A protein surface that mixes small nonpolar side chains with charged ones and exposed backbone poses an awkward chemical problem. A binder has to cover the nonpolar parts while compensating the polar groups for any water it displaces. The site considered here, a largely helical face of a DUF3168 domain-containing protein from Anaerotruncus colihominis, was such a surface.

Target sequence: MGTINEWTTAIYCVLKEAFGETCTVGDETMQMEPPCLAVLLSQASQKPGPNGRGQRAVVFEVRGRFTSAAQMREAADTLFASLGLLTLPDGTCLRGCGMRCEAAYGLLHFFVRYEGVVSAVREIPVMEDLKRVQTSD

Starting minibinder, 93 residues: SPRASMEYFMRYAARITRRLAIGQGADPGEVRRAEADVFRALDAGASALEIYRASMRLIGLLKSPRSRQRMTDFVDHIIRRYFKKDEQAEVFN

Predicted starting complex, target first:
């Protein structure tokens, strides 16, 4: 549970479902043809808590390029409607908070924050078999 | 676990693909059988290559070339995030 990449992938699923054929969804809008959306990490923080757990807060930006102002406004409405609840693979649900949308520099900038309790401690392999797994995750 | 997360997202991608394919006019029976093949591969603990092939058969039922490319990119993304490099090489070579 709990990795920022999992939260990001869950957002991709929501956007792919909500936008279907209407927008390309990826990591960068500058290399995608409009209409397109990118999911960007804006800010993340994590504070330690009891029992090897931590409180995490992540702000994502969904950045969009569109072919018309009407398409942009429709996309904004869809984003507000779709990102209020994020379900993770373990069944955990995260509520989208502080949603806001700006049109700036010819782009749509949609922001949403999710907060949740995550495991703050990763398991470490047994010492005799220990090798740093550099490409895991 | 990484495997469980991969399976969750692959099932989600398959569900999205089914909805798109049926909405585009593909035969619902054919689409649901292809979707079931993806689920069966996941349930069986199949290799990345076997899961990918089942996913591509389902994606192939999309009528829109744009939709096919977008869902391929999403499945590719899941493979790259959750499988080791040698397993990825089997898929993408």
């Amino acid at each position: 549970m709990g990795t920022i990449n999992e939260w990001t992938t869950a957002i991709y699923c929501v956007l792919k479902e909500a936008f279907g054929e209407t927008c390309t969804v990826g990591d960068e809008t500058m290399q995608m043809e409009p209409p397109c959306l990118a999911v960007l990490l804006s800010q993340a923080s994590q504070k330690p808590g009891p029992n090897g757990r931590g409180q995490r807060a992540v702000v994502f930006e969904v950045r969009g390029r569109f072919t018309s102002a009407a398409q942009m406004r429709e996309a904004a409405d869809t984003l507000f409607a779709s990102l209020g609840l994020l379900t993770l693979p373990d069944g955990t649900c995260l509520r989208g908070c502080g949603m806001r949308c700006e049109a700036a520099y010819g782009l749509l900038h949609f922001f949403v924050r999710y907060e949740g309790v995550v495991s703050a401690v990763r398991e470490i392999p047994v010492m005799e078999d220990l090798k740093r797994v550099q490409t895991s995750d | 676990s990484p495997r469980a997360s991969m399976e969750y997202f692959m099932r989600y991608a398959a569900r999205i693909t089914r909805r798109l394919a049926i909405g585009q006019g593909a035969d619902p029976g054919e689409v649901r059988r292809a979707e079931a093949d993806v689920f069966r591969a996941l349930d069986a603990g199949a290799s990345a290559l076997e899961i990918y092939r089942a996913s591509m058969r389902l994606i192939g039922l999309l009528k829109s070339p744009r939709s096919r490319q977008r869902m391929t990119d999403f499945v590719d993304h899941i493979i790259r995030r959750y499988f080791k490099k040698d397993e990825q090489a089997e898929v993408f070579n």

All structures and outcomes were computational predictions, and none was confirmed by experiment. The binder met the target through its helices 1 and 4. Each candidate carried one replacement and was compared with the working design, meaning the highest-ranked sequence up to that point.

## Candidate 1: S5M

Binder S5, in helix 1, hydrogen-bonded to target E6 and rested against target P89. With methionine in its place, the candidate ranked lower, and serine was kept. The new complex could not be modelled reliably, so its contacts were unknown. A long nonpolar chain may have been a poor substitute for a small hydroxyl group beside a carboxylate.

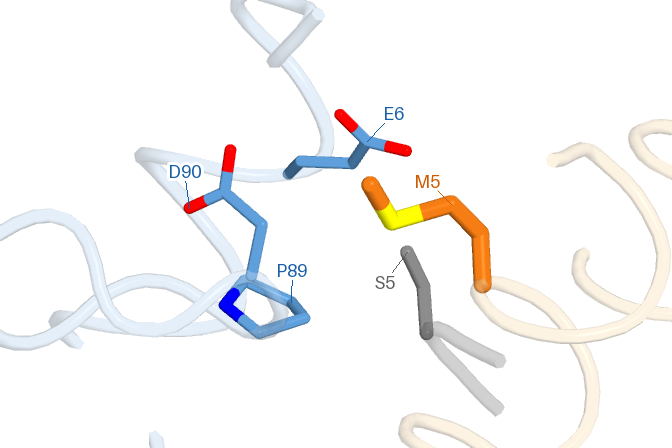
S5M is shown with the old side chain in gray, the new one in orange, and target E6, P89 and D90 in blue. Here and below, any dashes link polar atoms that lie close in one sampled model; some don't hold up in repeat predictions, and the text doesn't count them.

## Candidate 2: Q24H

Histidine replaced binder Q24, a helix 1 residue hydrogen-bonded to target E21. The change was predicted to be neutral and was not retained. Histidine also bonded to E21 and lay against it, as did binder L20. Both glutamine and histidine can donate a hydrogen bond, which probably made them interchangeable here.

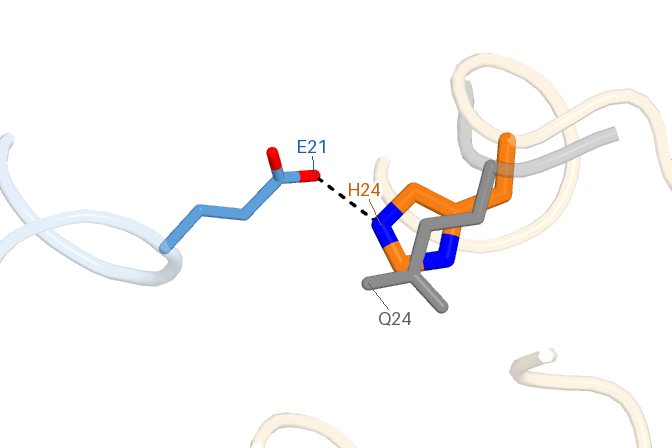
Q24H is shown beside target E21.

## Candidate 3: F74L

In helix 4, binder F74 lay against target Y12, C13 and K16. Exchanging it for leucine gave a far better predicted binder, which became the working design.

L74 kept the contacts with C13 and K16 but no longer reached target Y12. Elsewhere, binder F9 and Y82 came against target E6, and Y82 hydrogen-bonded to the backbone of target N5. The bulky ring may have propped the proteins apart, whereas the smaller leucine stayed hydrophobic and let other parts of the interface settle.

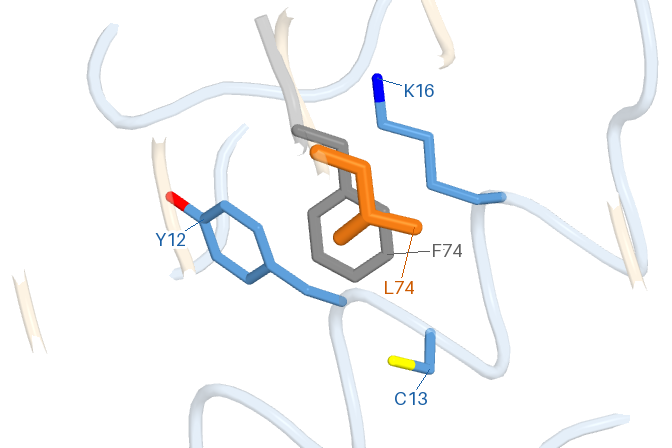
F74L is shown with target Y12, C13 and K16.

## Candidate 4: Y12M

The binder's own Y12, in helix 1, touched target C13 and E17 and hydrogen-bonded to the latter. Methionine at this position was predicted to weaken binding, so tyrosine stayed. M12 reached only C13. New contacts from binder Y8, I16 and R81 to target T87, C13 and N5, respectively, apparently did not make up for the missing ring and hydroxyl.

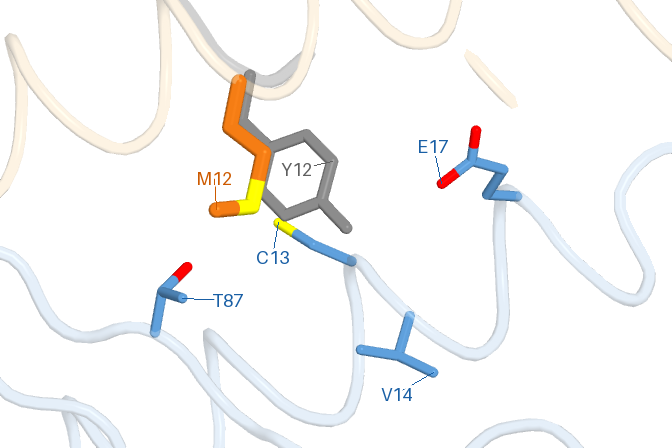
Y12M is shown with target C13, V14, E17 and T87.

## Candidate 5: L20H

Binder L20, in helix 1, had no consistent contact with the target and was changed to histidine. The candidate ranked about level with the working design and was set aside. H20 leaned on target E17 and hydrogen-bonded to its backbone, and binder I16 reached target C13, but binder Y12 lost its packing against E17. The gains and the loss may have cancelled.

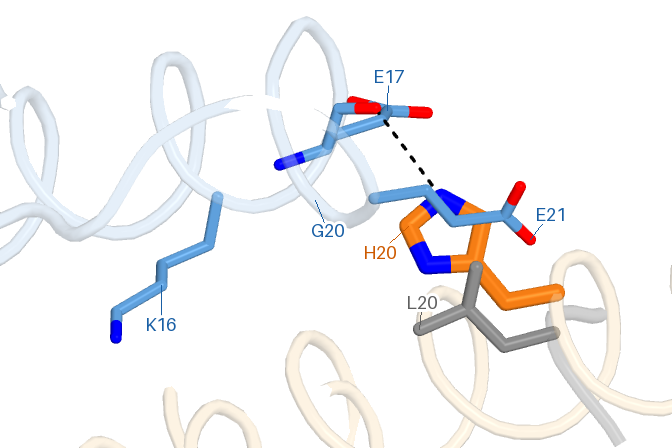
L20H is shown near target K16, E17, G20 and E21.

## Candidate 6: Y12R

Arginine took the place of binder Y12, which spanned target C13 and E17. The result was expected to be a weaker binder and was not carried forward.

Although opposite charges might suggest a salt bridge with E17, the modelled arginine touched C13 and hydrogen-bonded to the backbone of target T87. Binder Y8, I16 and H77 gained contacts, while binder Y82 lost its bond to the target N5 backbone and its packing against target T9. A flexible cation seemed unable to stand in for the flat ring.

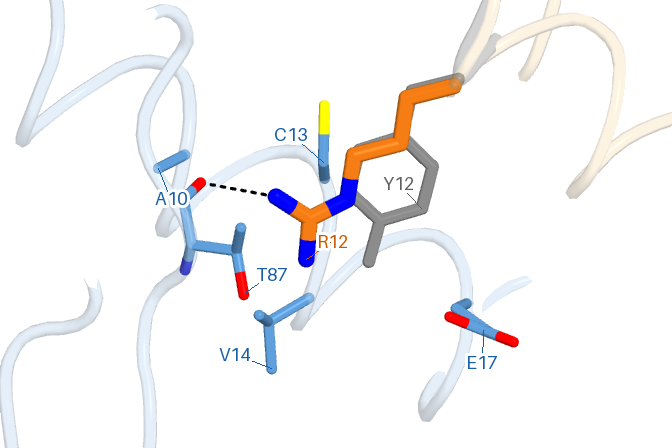
Y12R is shown among target A10, C13, V14, E17 and T87.

## Candidate 7: Y12L

Binder Y12, with its contacts to target C13 and E17, was next replaced by leucine. This was predicted to be deleterious, and the working design stood. L12 kept C13 but lost E17, while binder I16 met C13 and binder R81 formed a salt bridge with target D27. As with methionine, nonpolar contact with C13 appeared to supply only part of what tyrosine offered.

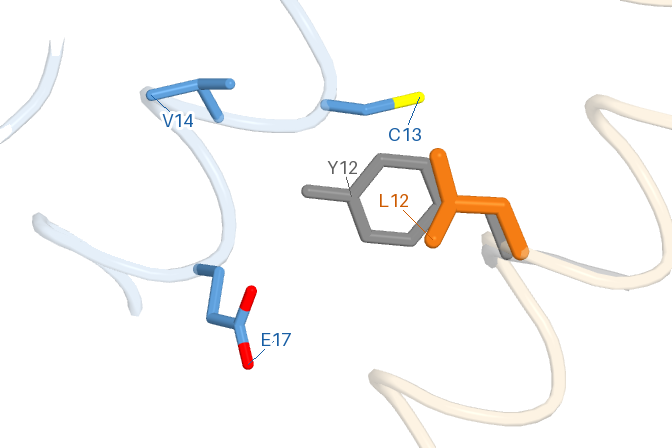
Y12L is shown with target C13, V14 and E17.

## Candidate 8: Y82G

Binder Y82, in helix 4, lay against target E6 and T9 and hydrogen-bonded to T9 and the backbone of target N5. Replacing it with glycine was predicted to leave binding about the same, and tyrosine was retained.

G82 made no lasting contact, and binder S5 and Y8 each lost an interaction. However, binder H77 took up packing and hydrogen bonding with T9, and binder R70 met target T24. Such compensation may explain why a side chain that looked so well connected was dispensable.

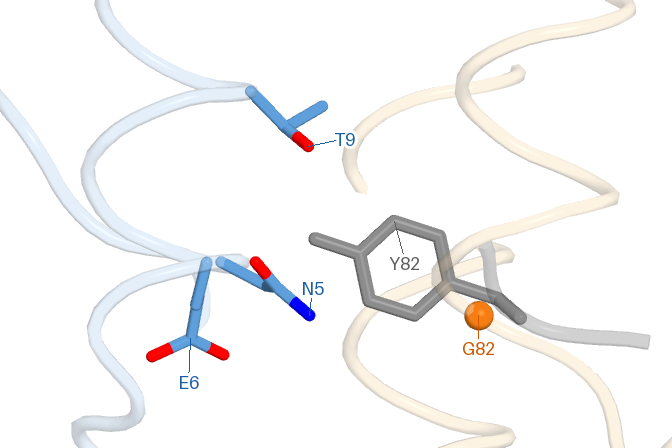
Y82G is shown with target N5, E6 and T9.

## Candidate 9: R19D

In helix 1, binder R19 lay along target E17 and formed a salt bridge with it. An aspartate here ranked far lower, so arginine remained. No trustworthy bound arrangement emerged. The likely cause was the charge reversal, which removed an attraction and would have set one carboxylate near another.

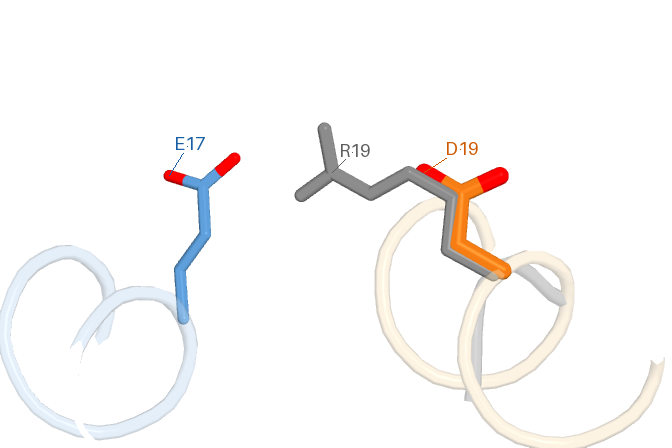
R19D is shown near target E17, with the variant laid onto the working design's pose.

## Candidate 10: Y12E

Glutamate was substituted for binder Y12, the neighbour of target C13 and hydrogen-bond partner of target E17. The candidate was a poorer predicted binder and was dropped. E12 only grazed C13, although binder Y8, I16 and R81 gained contacts. A carboxylate probably covered the cysteine poorly, and it had no hydrogen to donate to E17.

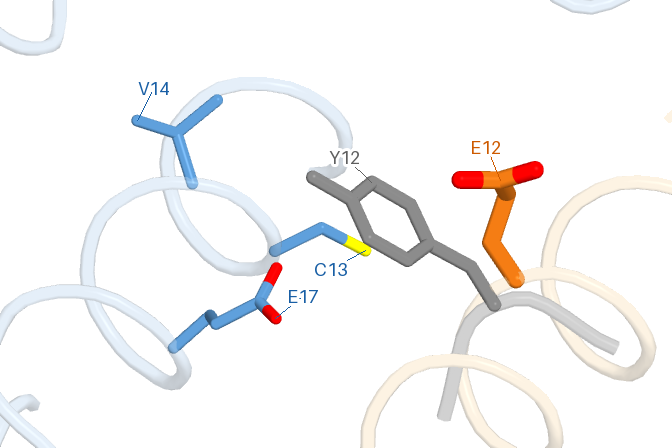
Y12E is shown beside target C13, V14 and E17.

## Candidate 11: Y12H

Histidine, another aromatic residue, replaced binder Y12 opposite target C13 and E17. Binding was predicted to weaken greatly, and tyrosine was kept. The binder could not be placed on the target with confidence. A smaller, more polar ring may have lacked tyrosine's reach and nonpolar surface, but there were no reliable contacts to explain the size of the drop.

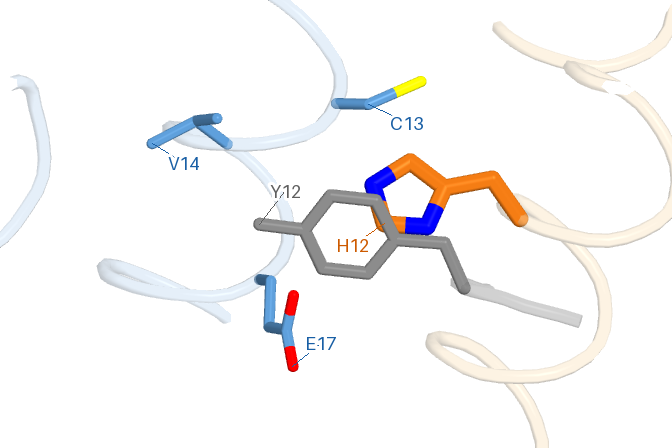
Y12H is shown with target C13, V14 and E17.

## Candidate 12: I78A

Binder I78, in helix 4, made no persistent contact with the target and was shortened to alanine. This candidate was expected to be a much weaker binder and was discarded. Its bound position was uncertain, and direct contacts did not explain the loss. Isoleucine may have supported the binder's own packing, holding helix 4 where its other residues could meet the target.

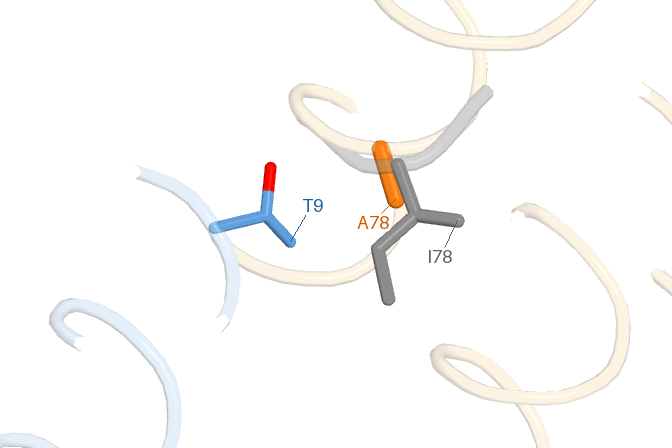
I78A is shown near target T9, with the variant superimposed on the working design's pose.

## Candidate 13: R81L

Binder R81, also in helix 4, hydrogen-bonded to target N5. Leucine in its place was predicted to strengthen binding greatly, and it joined F74L in the working design.

L81 rested against N5 without the hydrogen bond. Binder S5 shifted its packing from target E6 to P89, binder I16 met target C13, and binder H77 bonded to target T9, while binder Y82 lost its bond to the N5 backbone and its packing on E6. A compact, helix-favoring leucine may have been less costly to immobilize and strip of water than arginine.

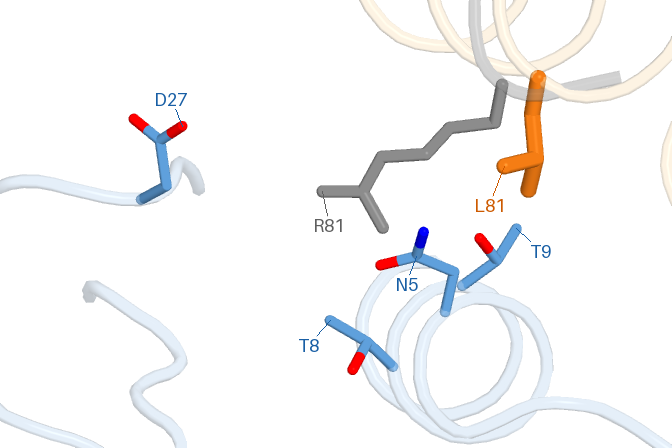
R81L is shown with target N5, T8, T9 and D27.

## Candidate 14: Y12D

In the updated working design, binder Y12 still touched target C13 and E17 and hydrogen-bonded to E17. Aspartate there was predicted to be strongly deleterious and was not adopted. D12 retained only the C13 contact. Its short, charged side chain probably offered little cover and brought a like charge toward E17.

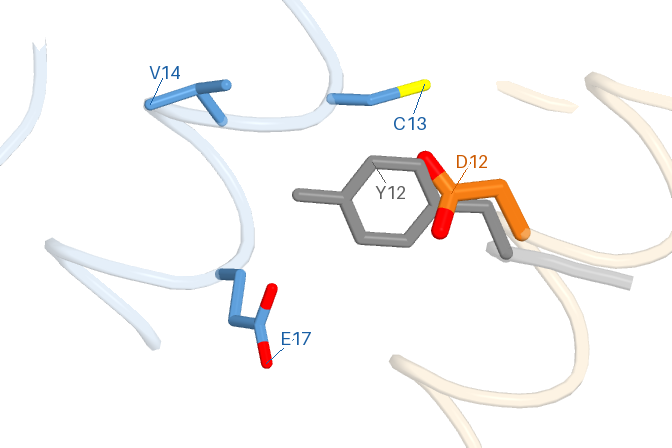
Y12D is shown near target C13, V14 and E17.

## Candidate 15: A4R

Binder A4, early in helix 1, had no regular partner on the target and was replaced by arginine. The ranking was essentially unchanged, so alanine stayed. R4 found no partner either, and its charge presumably remained in solvent.

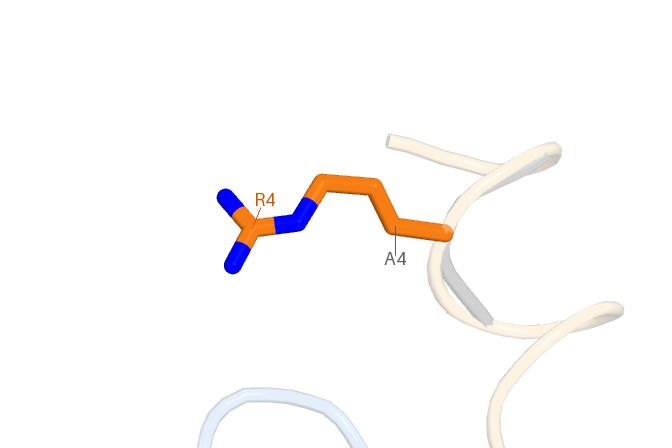
A4R is shown with no target residue close enough to be drawn.

## Candidate 16: R70N

Binder R70, in helix 4, hydrogen-bonded to the backbone of target G20 and C23 and touched target E21. Its own backbone bonded to target K16, whose positive charge lay close to the arginine's. With asparagine at this position, the candidate ranked far higher and became the working design.

N70 preserved those hydrogen bonds, added another to the backbone of target V25, and settled against K16. Binder R66 gained contacts with target E21 and T22, including a bond to the E21 backbone. The short, neutral amide probably satisfied the exposed backbone while relieving repulsion from K16. Binder Y12 lost its contacts with target E17, suggesting that this pairing was not indispensable.

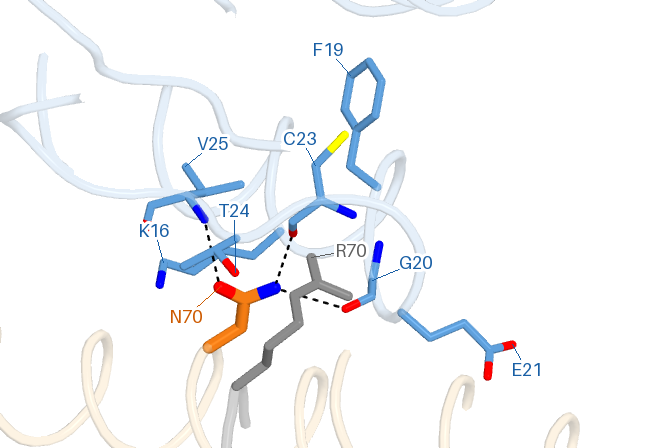
R70N is shown with target K16, F19, G20, E21, C23, T24 and V25.

## The resulting design and the target's preferences

The best design overall carried F74L, R81L and R70N, and it was a far better predicted binder than the starting sequence.

Final sequence: SPRASMEYFMRYAARITRRLAIGQGADPGEVRRAEADVFRALDAGASALEIYRASMRLIGLLKSPRSRQNMTDLVDHIIRLYFKKDEQAEVFN

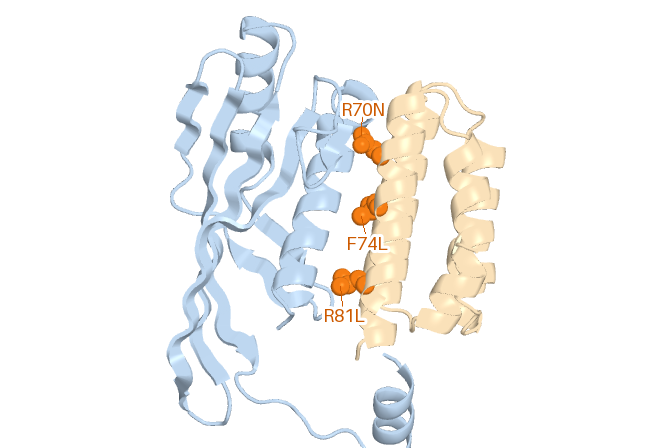
The whole final complex is shown with the target in pale blue, the binder in pale orange, and the side chains changed by R70N, F74L and R81L as orange spheres.

In the final model, binder F9, Y12, I16 and L74 surrounded target C13, while binder Y8 covered target T87, L88 and P89. Binder Y8, F9 and I16 were never varied, so their importance could only be inferred from contacts.

Along binder helix 1, the predictions favored a small polar serine over methionine at position 5, and a positive arginine at 19 opposite target E17. At position 12 they favored tyrosine over every alternative tried, perhaps as much for its broad ring as for its hydroxyl. Along helix 4, they favored compact, uncharged side chains at 70, 74 and 81: asparagine to bond with the target's backbone, leucine against target C13 and K16, and leucine beside target N5. Binder positions 4, 20, 24 and 82 each tolerated the one replacement tested.

Smaller was not always better, since the predictions strongly disfavored trimming binder I78 to alanine. They also argued against acidic residues facing target E17, a bulky phenylalanine at binder position 74, and arginine at binder position 81 or at position 70, next to the positive charge of target K16.